# Design review: a nanobody against Sulfoacidibacillus holo-[acyl-carrier-protein] synthase

The binder covers a face of β-strands on holo-[acyl-carrier-protein] synthase from Sulfoacidibacillus. Valines, isoleucines and a phenylalanine lie among small serines on this surface, with a polar loop at one edge and a lysine reaching in from a helix. All structures and outcomes described here are computed, and none has been measured in an experiment.

Target sequence: MVQGVDIVEIARIARLAQRSRFLKRIYTVQELALIEGVNAARRAEILAGRFAAKEAVMKAFGSLLLNFPSNAKRQLAAVDHKARSMGVSFHEIETLSHLSGAPLLRLHGEAEQIARHYKLSRFSVSLSHTREVAIAFVILS

Starting nanobody, 114 residues: QVQLQESGGGLVQAGGSLRLSCAASGSISSFSAMGWYRQAPGKQREFVAISAGDDIKYAGSVKGRFTISRDNAKNTVYLQMNSLEPEDTAVYYCNVLDFIGEYWGQGTQVTVSA

Predicted complex (target, then binder):
């Protein structure tokens, strides 16, 4: 079991999300479908929550790597440089909505392979927000 | 289940300081989000500060005056409130977010007199 948490300023995401290249680089088509027809404030909340979830998964993966000794960490980084942190795209970490309204976390591509390597098969996310911040907590087990 | 107990509230003159504490029962991961919210009479509950892992965020209105800190060994989060203003008068609530859910304390009253 591994955990990750991230806190994201909603205003920061709102500013970045004015650029279509940012949206296309960070979010999946299915995630972007979640903001169709919503007002600007709700749009920013949804996007910030999903951004926080992506970063929380990245932190969870980073936590797995930090459990190695420094020598082993250096050796792993040298061998795994392309496949490690830079090999996982934000698109590969996807948070959709279950019919119940609960968030549904899915991993694809390199993110999925990392989870598989560490025998992590269940992906859970909890989202919360205020007017100013979005918070995501993830468990991979 | 996580149960939260706030302490440290009270009456203070403008410009003064208070330190709030919130002790959580049970085992809390260092990755759990622990933070503070406040609610003034007739207002919606608003974010004050939050700590999660190595990450810390503050509301703009308290940045530079309030400091959140955390003692993971004691499952306790603190809010050091300096340079208090009458506008800081509110019930302050402790909050924890983990995988199971979101937990709230009962609140502690902070009153800042002019």

At the start, the binder's CDR1 places Phe31 against target Gln3, while its CDR2 gathers around target Ile7. In CDR3, Leu97 and Phe99 cover target strand residues including Ile135 and Phe137. The binder's framework contributes too, with Tyr37 and Phe47 resting against the target loop around Thr130.

## Round 1: Phe31Asn/Leu97Phe

If Phe31Asn/Leu97Phe is introduced into the binder, binding is predicted to stay about the same. In CDR1, Asn31 replaces packing against target Gln3 with a hydrogen bond and also meets target Phe137. In CDR3, Phe97 keeps leucine's contacts with target Ser128 and Ile135 and extends to Ser126 and Leu127. The wider coverage brings no net gain, though the swaps could be offsetting each other. The starting design remains the running best.

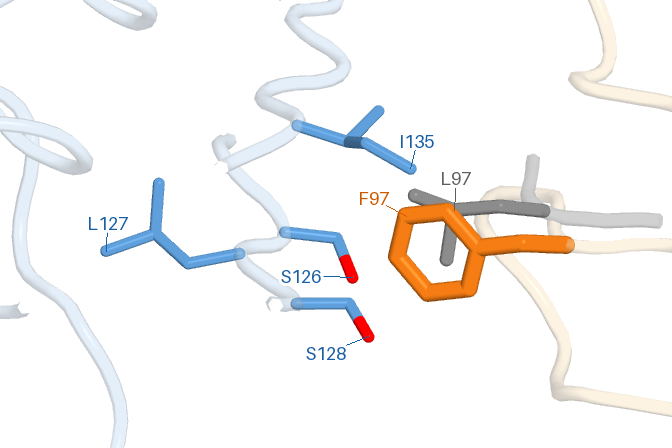
Leu97Phe beside target Ser126, Leu127, Ser128 and Ile135, with the old side chain in gray, the new one in orange and target residues in blue. These views use one predicted model apiece and draw its polar contacts as dashes; the text follows the consensus of the predictions, so the two can differ.

## Round 2: Ser29Thr/Asp55Thr

The Ser29Thr/Asp55Thr mutant looks like a step backward in the prediction. Binder Ser29, in CDR1, only grazes target Gln3. Binder Asp55, in CDR2, rests against target Ile7 and forms a salt bridge with Lys59, despite the like charge of nearby target Asp6. Threonine cannot supply that bridge, which may explain the loss, but the variant has no reliable placement and neither swap is isolated. Both are dropped.

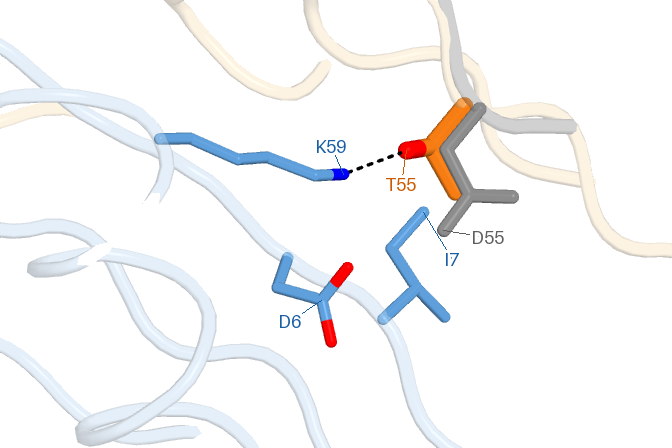
Asp55Thr with target Asp6, Ile7 and Lys59.

## Round 3: Phe31Trp/Glu102Trp

The predicted binding verdict on Phe31Trp/Glu102Trp in the binder: worsened. Beforehand, Phe31 leans on target Gln3, and Glu102 in CDR3 hydrogen-bonds to target Ser128. Two bulky indole rings may be hard to fit beside these polar residues, but the variant's position is too uncertain to show what either does. The starting design stays.

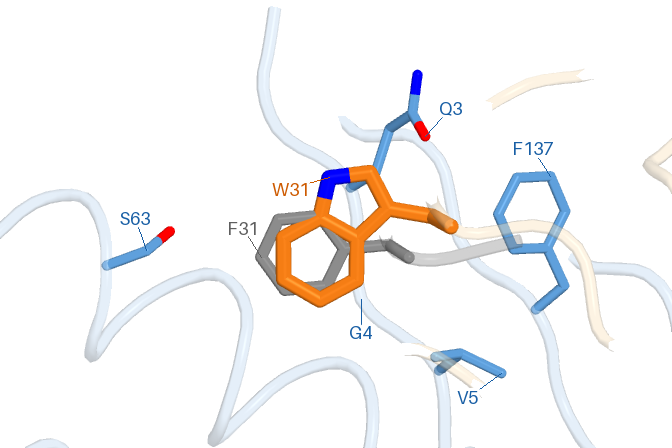
Phe31Trp with target Gln3, Gly4, Val5, Ser63 and Phe137.

## Round 4: Phe99Leu

The change is Phe99Leu, and the binder's modelled hold on the target is looser. Phe99 in CDR3 lies across target Ser124, Phe137 and Ile139, whereas the leucine variant finds no dependable orientation. Leucine is still hydrophobic, so the result suggests that this patch needs the breadth or flatness of an aromatic ring. Phe99 is kept.

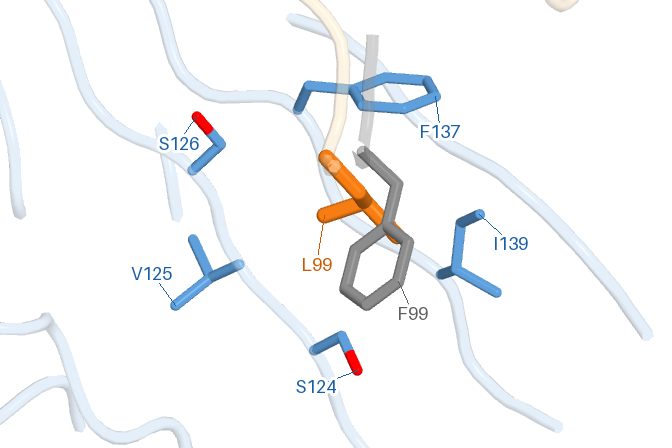
Phe99Leu with target Ser124, Val125, Ser126, Phe137 and Ile139.

## Round 5: Ala33Val/Leu97Glu

Ala33Val/Leu97Glu, compared with the running best, produces looser predicted binding. Binder Ala33 in CDR1 and Leu97 both touch target Ile135, and Leu97 also meets target Ser128. Burying a carboxylate beside isoleucine would be costly, and valine could crowd the same spot. Either is plausible, since the variant cannot be placed with confidence. Neither swap is carried forward.

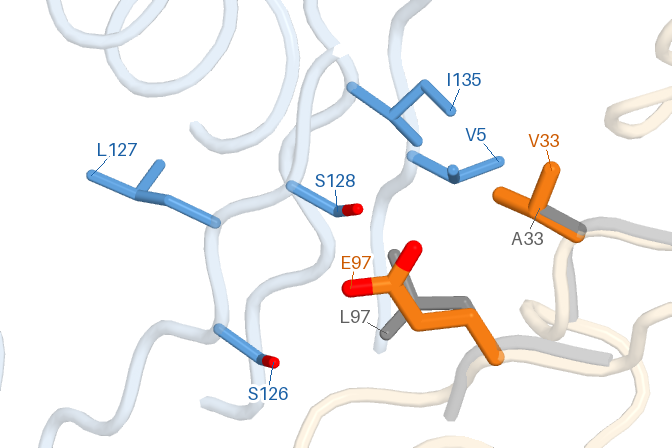
Leu97Glu and Ala33Val, laid onto the earlier design's pose, with target Val5, Ser126, Leu127, Ser128 and Ile135.

## Round 6: Asp98Asn

If Asp98Asn is introduced into the binder, binding is predicted to improve greatly. The contacts do not explain the gain: this CDR3 residue goes from brushing target Ser126 to brushing target Phe137, and binder Ile50 loses contact with target Ile135. Asparagine keeps aspartate's size without its charge, which might ease partial burial or favor a better loop shape. This variant becomes the running best.

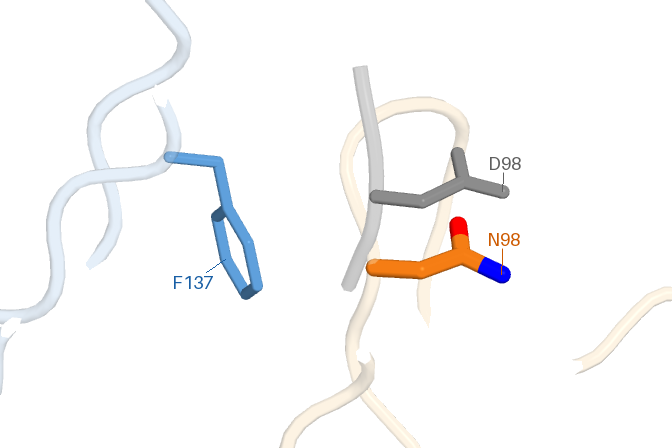
Asp98Asn with target Phe137.

## Round 7: Ser32Gly/Leu97Asn

As modelled, the Ser32Gly/Leu97Asn mutant looks like a large step backward. In the running best, Ser32 in CDR1 skims target Phe137, while Leu97 sits against target Ser128, Ile135 and Phe137. The variant yields no trustworthy arrangement. Asparagine may be too polar for leucine's largely hydrophobic surroundings, and glycine may loosen CDR1, but the effects cannot be separated. The pair is set aside.

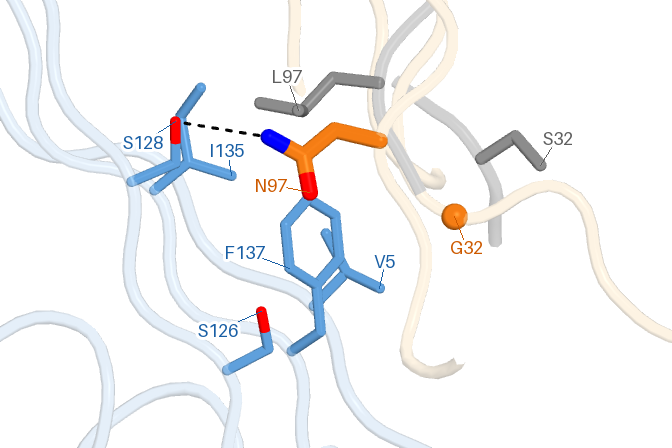
Leu97Asn and Ser32Gly with target Val5, Ser126, Ser128, Ile135 and Phe137.

## Round 8: Phe31His/Leu97Trp

The computed binding verdict on Phe31His/Leu97Trp: much worse. His31 keeps phenylalanine's contact with target Gln3 and trades Gly4 for Val5. Trp97 still meets target Ser128 and Phe137 but gives up Ile135, and binder Phe99 loses its backbone hydrogen bond to target Ser126. The large indole may be pushing CDR3 out of position, although histidine could share the blame. The running best is unchanged.

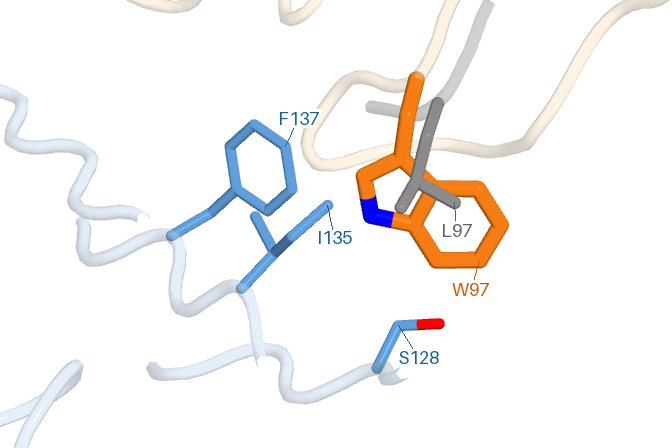
Leu97Trp with target Ser128, Ile135 and Phe137.

## Round 9: Ala33Gly

The change is Ala33Gly, and the binder's predicted hold is looser. Alanine's methyl group rests on target Phe137, whereas glycine only just reaches target Ile135, and the binder shifts. Its Phe31 gains contact with target Phe137, and its Tyr37 hydrogen-bonds to target Thr130 and meets Glu132. In exchange, binder Ala52, Leu97 and Phe99 come away from target Val5, Phe137 and Ser124, respectively. The lost packing apparently outweighs the gains, and the swap is not taken.

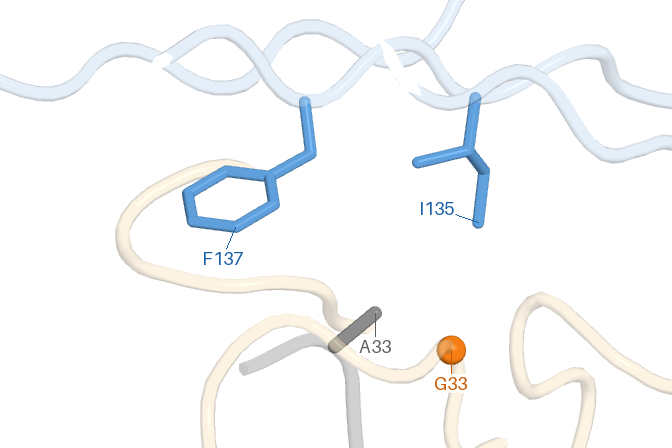
Ala33Gly with target Ile135 and Phe137.

## Round 10: Phe31Leu

Phe31Leu, compared with the running best, produces roughly equivalent predicted binding. Leucine stays against target Gln3 and touches Val5 in place of Gly4. An aliphatic side chain seems able to cover this end of the strand about as well as a ring. With no clear gain, the running best keeps Phe31.

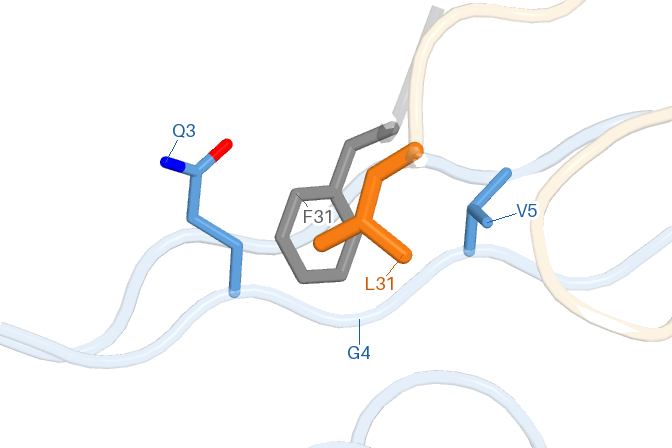
Phe31Leu with target Gln3, Gly4 and Val5.

## Round 11: Asn98Ile

If Asn98Ile is introduced into the binder, binding is expected to weaken. Asparagine's faint touch on target Phe137 gives way to no lasting contact, and neighboring binder Leu97 loses target Ser128. Isoleucine is also uncharged, so neutrality alone does not seem to account for asparagine's advantage. A small polar side chain may better support the shape of CDR3. Asn98 stays.

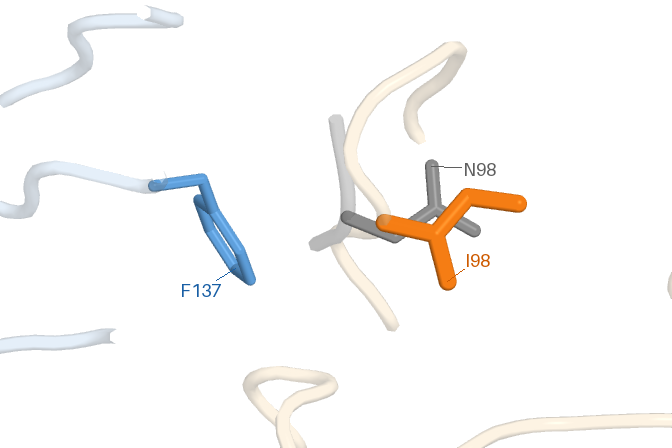
Asn98Ile with target Phe137.

## Round 12: Leu97Met

The Leu97Met mutant looks like an improvement in the prediction. Methionine retains leucine's contacts with target Ile135 and Phe137 while letting go of Ser128, so broader coverage is not the explanation. Its flexible, unbranched chain and polarizable sulfur may fit the hydrophobic surface more comfortably. Met97 joins Asn98 in the running best.

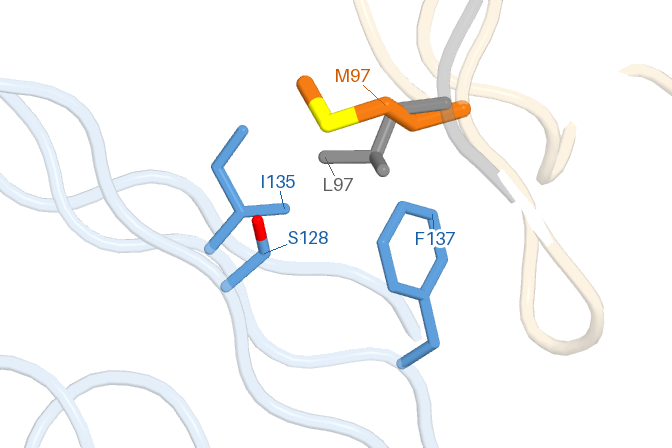
Leu97Met with target Ser128, Ile135 and Phe137.

## Round 13: Ala33Gly/Glu102Gln

The predicted binding verdict on Ala33Gly/Glu102Gln: improved. Binder Glu102 has no stable target contact by this stage, whereas Gln102 hydrogen-bonds to the backbone of target His129. Gly33 gives up alanine's packing against target Phe137 and only grazes it and Ile135. Contacts also grow along the target loop: binder Tyr37 hydrogen-bonds to Thr130, binder Arg45 gains a backbone hydrogen bond with Arg131, and binder Met97 reaches Thr130.

Ala33Gly alone is unfavorable in round 9, which makes glutamine, an amide that can both donate and accept hydrogen bonds, a tempting explanation. That earlier design has Leu97, however, so the credit here belongs to the pair. Both swaps enter the running best.

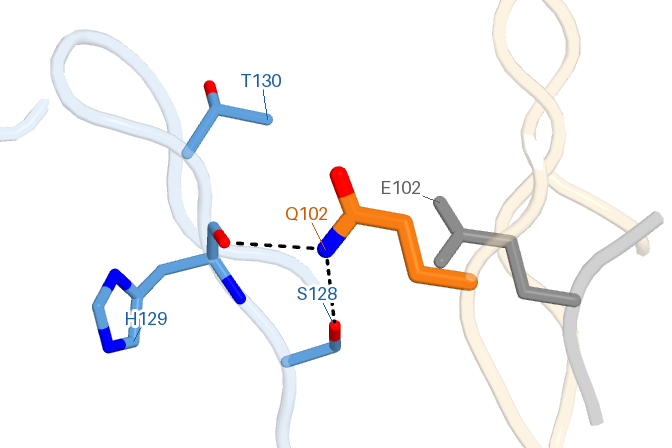
Glu102Gln with target Ser128, His129 and Thr130.

## Round 14: Asp55Ile

The change is Asp55Ile, and the binder's computed hold is looser. Isoleucine lies against target Asp6 and Ile7 and removes the like-charge pairing with Asp6. It also forfeits aspartate's salt bridge to target Lys59 and its hydrogen bond to the Ile7 backbone. Those polar interactions appear to be worth more than the repulsion costs, consistent with round 2. Asp55 is retained.

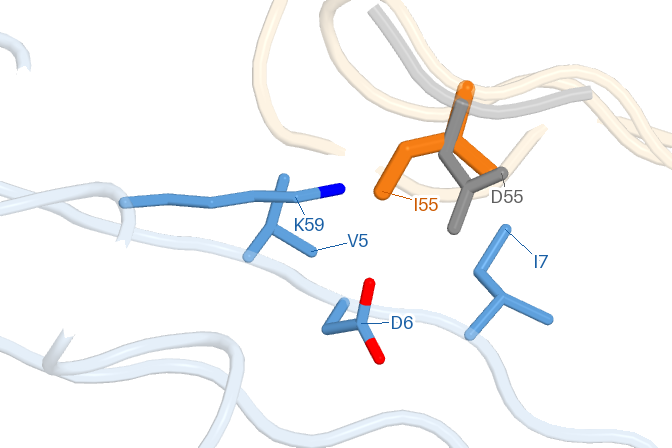
Asp55Ile with target Val5, Asp6, Ile7 and Lys59.

## Round 15: Ile50Phe

Ile50Phe, compared with the running best, produces far looser predicted binding. Ile50 in CDR2 nestles against target Ile7, but the larger phenylalanine makes only glancing contact with Ile7 and Ile135. Binder Arg45 and Phe47 also lose their backbone hydrogen bonds with target Arg131 and Glu132. The ring probably fits poorly and disturbs how the framework meets the target loop. Ile50 stays.

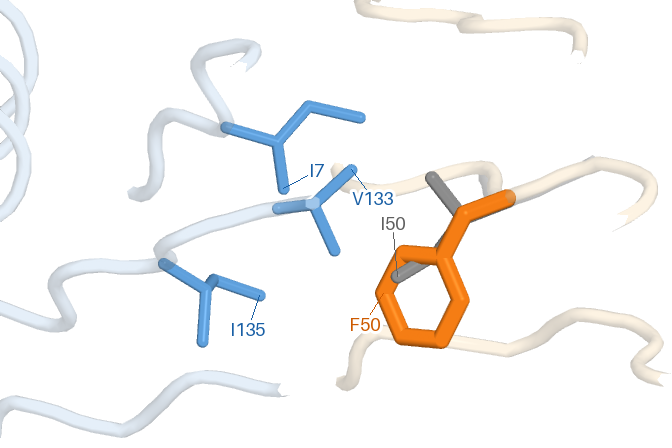
Ile50Phe with target Ile7, Val133 and Ile135.

## Round 16: Phe31Asp

If Phe31Asp is introduced into the binder, binding is predicted to weaken. Phe31 now spans target Gln3, Gly4 and Val5, while aspartate reaches only Val5. A new contact between binder Trp104 and target Thr130 does not make up the difference. The likely costs are reduced coverage and a charge placed beside a nonpolar residue. The swap is dropped.

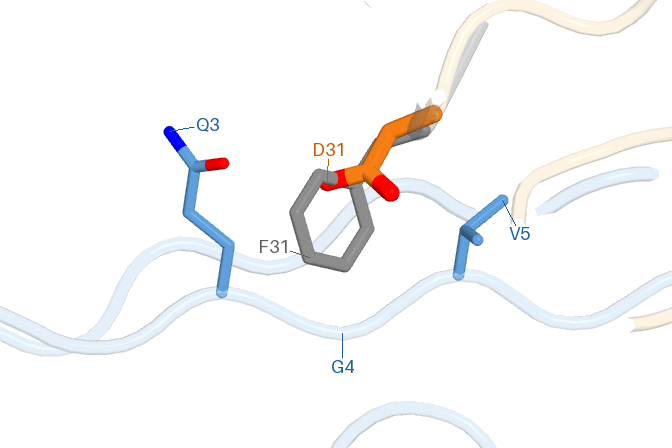
Phe31Asp with target Gln3, Gly4 and Val5.

## Round 17: Phe31Leu/Ile50Tyr

As computed, the Phe31Leu/Ile50Tyr mutant looks like a major step backward. Leu31 keeps target Gln3 and Val5 but not Gly4, and Tyr50 still rests on target Ile7. At the target loop, binder Arg45 and Phe47 lose their backbone hydrogen bonds with Arg131 and Glu132, and binder Met97 parts from Thr130.

Phe31Leu is about neutral on an earlier design, and Ile50Phe breaks the same hydrogen bonds. The ring at position 50 is therefore the likelier cause, although tyrosine is not tested alone. Neither swap is kept.

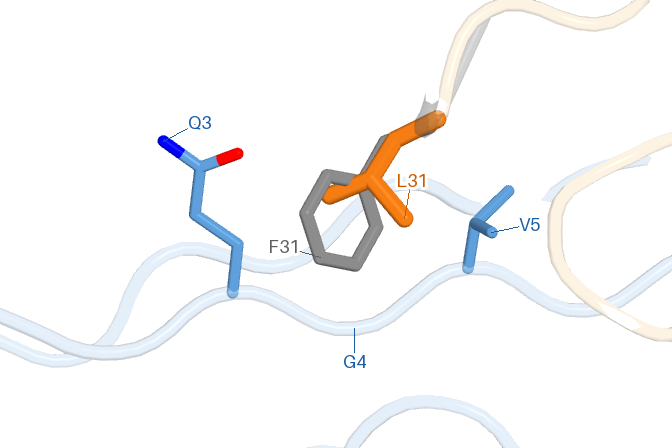
Phe31Leu with target Gln3, Gly4 and Val5.

## Round 18: Asn98Met/Phe99Leu

The modelled binding verdict on Asn98Met/Phe99Leu: much worse. Asn98 lightly touches target Ser126 and Phe137, while Met98 finds no consistent partner. Leu99 preserves the backbone hydrogen bond to target Ser126 and the packing against Ser126 and Phe137, but loses phenylalanine's reach to Ser124, Val125 and Ile139. Rounds 4 and 11 suggest that both swaps could contribute. The running best stands.

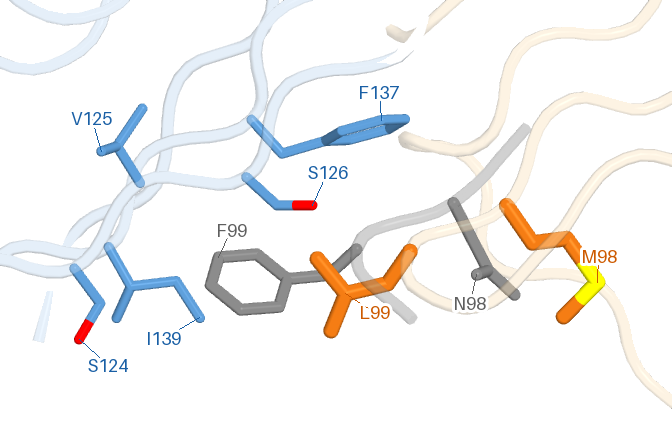
Phe99Leu and Asn98Met with target Ser124, Val125, Ser126, Phe137 and Ile139.

## The final design

The best design overall comes from round 13 and carries Ala33Gly/Leu97Met/Asp98Asn/Glu102Gln. It is predicted to bind far better than the start, and its interface is modelled with confidence.

Final sequence: QVQLQESGGGLVQAGGSLRLSCAASGSISSFSGMGWYRQAPGKQREFVAISAGDDIKYAGSVKGRFTISRDNAKNTVYLQMNSLEPEDTAVYYCNVMNFIGQYWGQGTQVTVSA

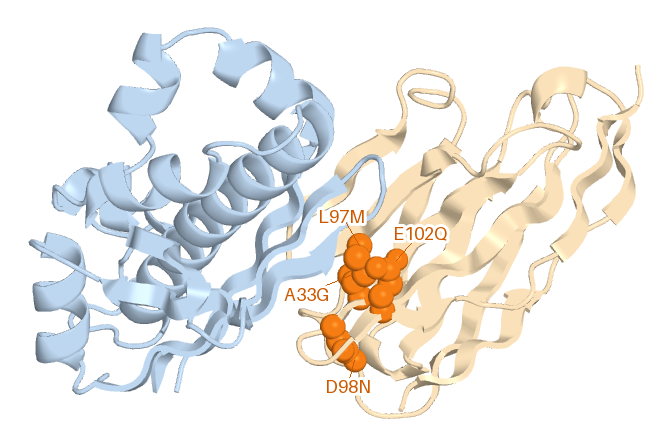
The whole final complex, with the target in pale blue, the binder in pale orange and the side chains that differ from the start as orange spheres.

## What this target wants from a binder

The predictions favor a CDR3 that lays fitted hydrophobic side chains across the target's strands. Binder Phe99 covers target Ser124 through Ser126, Phe137 and Ile139, and leucine is a poor substitute. Methionine is preferred at binder position 97, where it ends up against target Ser128 through Thr130 and Ile135. Glutamate, asparagine and tryptophan there all fare worse, though each comes with a second swap. At binder position 98, asparagine is favored over aspartate and isoleucine despite making little direct contact.

In CDR2, the predictions favor Ile50 and Ala52 against target Ile7, with Asp55 supplying a carboxylate for target Lys59. At the target loop, they favor preserving the hydrogen bonds from binder Tyr37, Arg45, Phe47 and Gln102. The benefit of Gln102 is seen only together with Gly33, so the two are best carried as a pair. Binder position 31 is more tolerant and accepts phenylalanine or leucine over target Gln3 and Val5.

The clearest things to avoid in the binder, according to the predictions, are an aromatic ring at 50, aspartate at 31 or 98, and the loss of either the carboxylate at 55 or the ring at 99.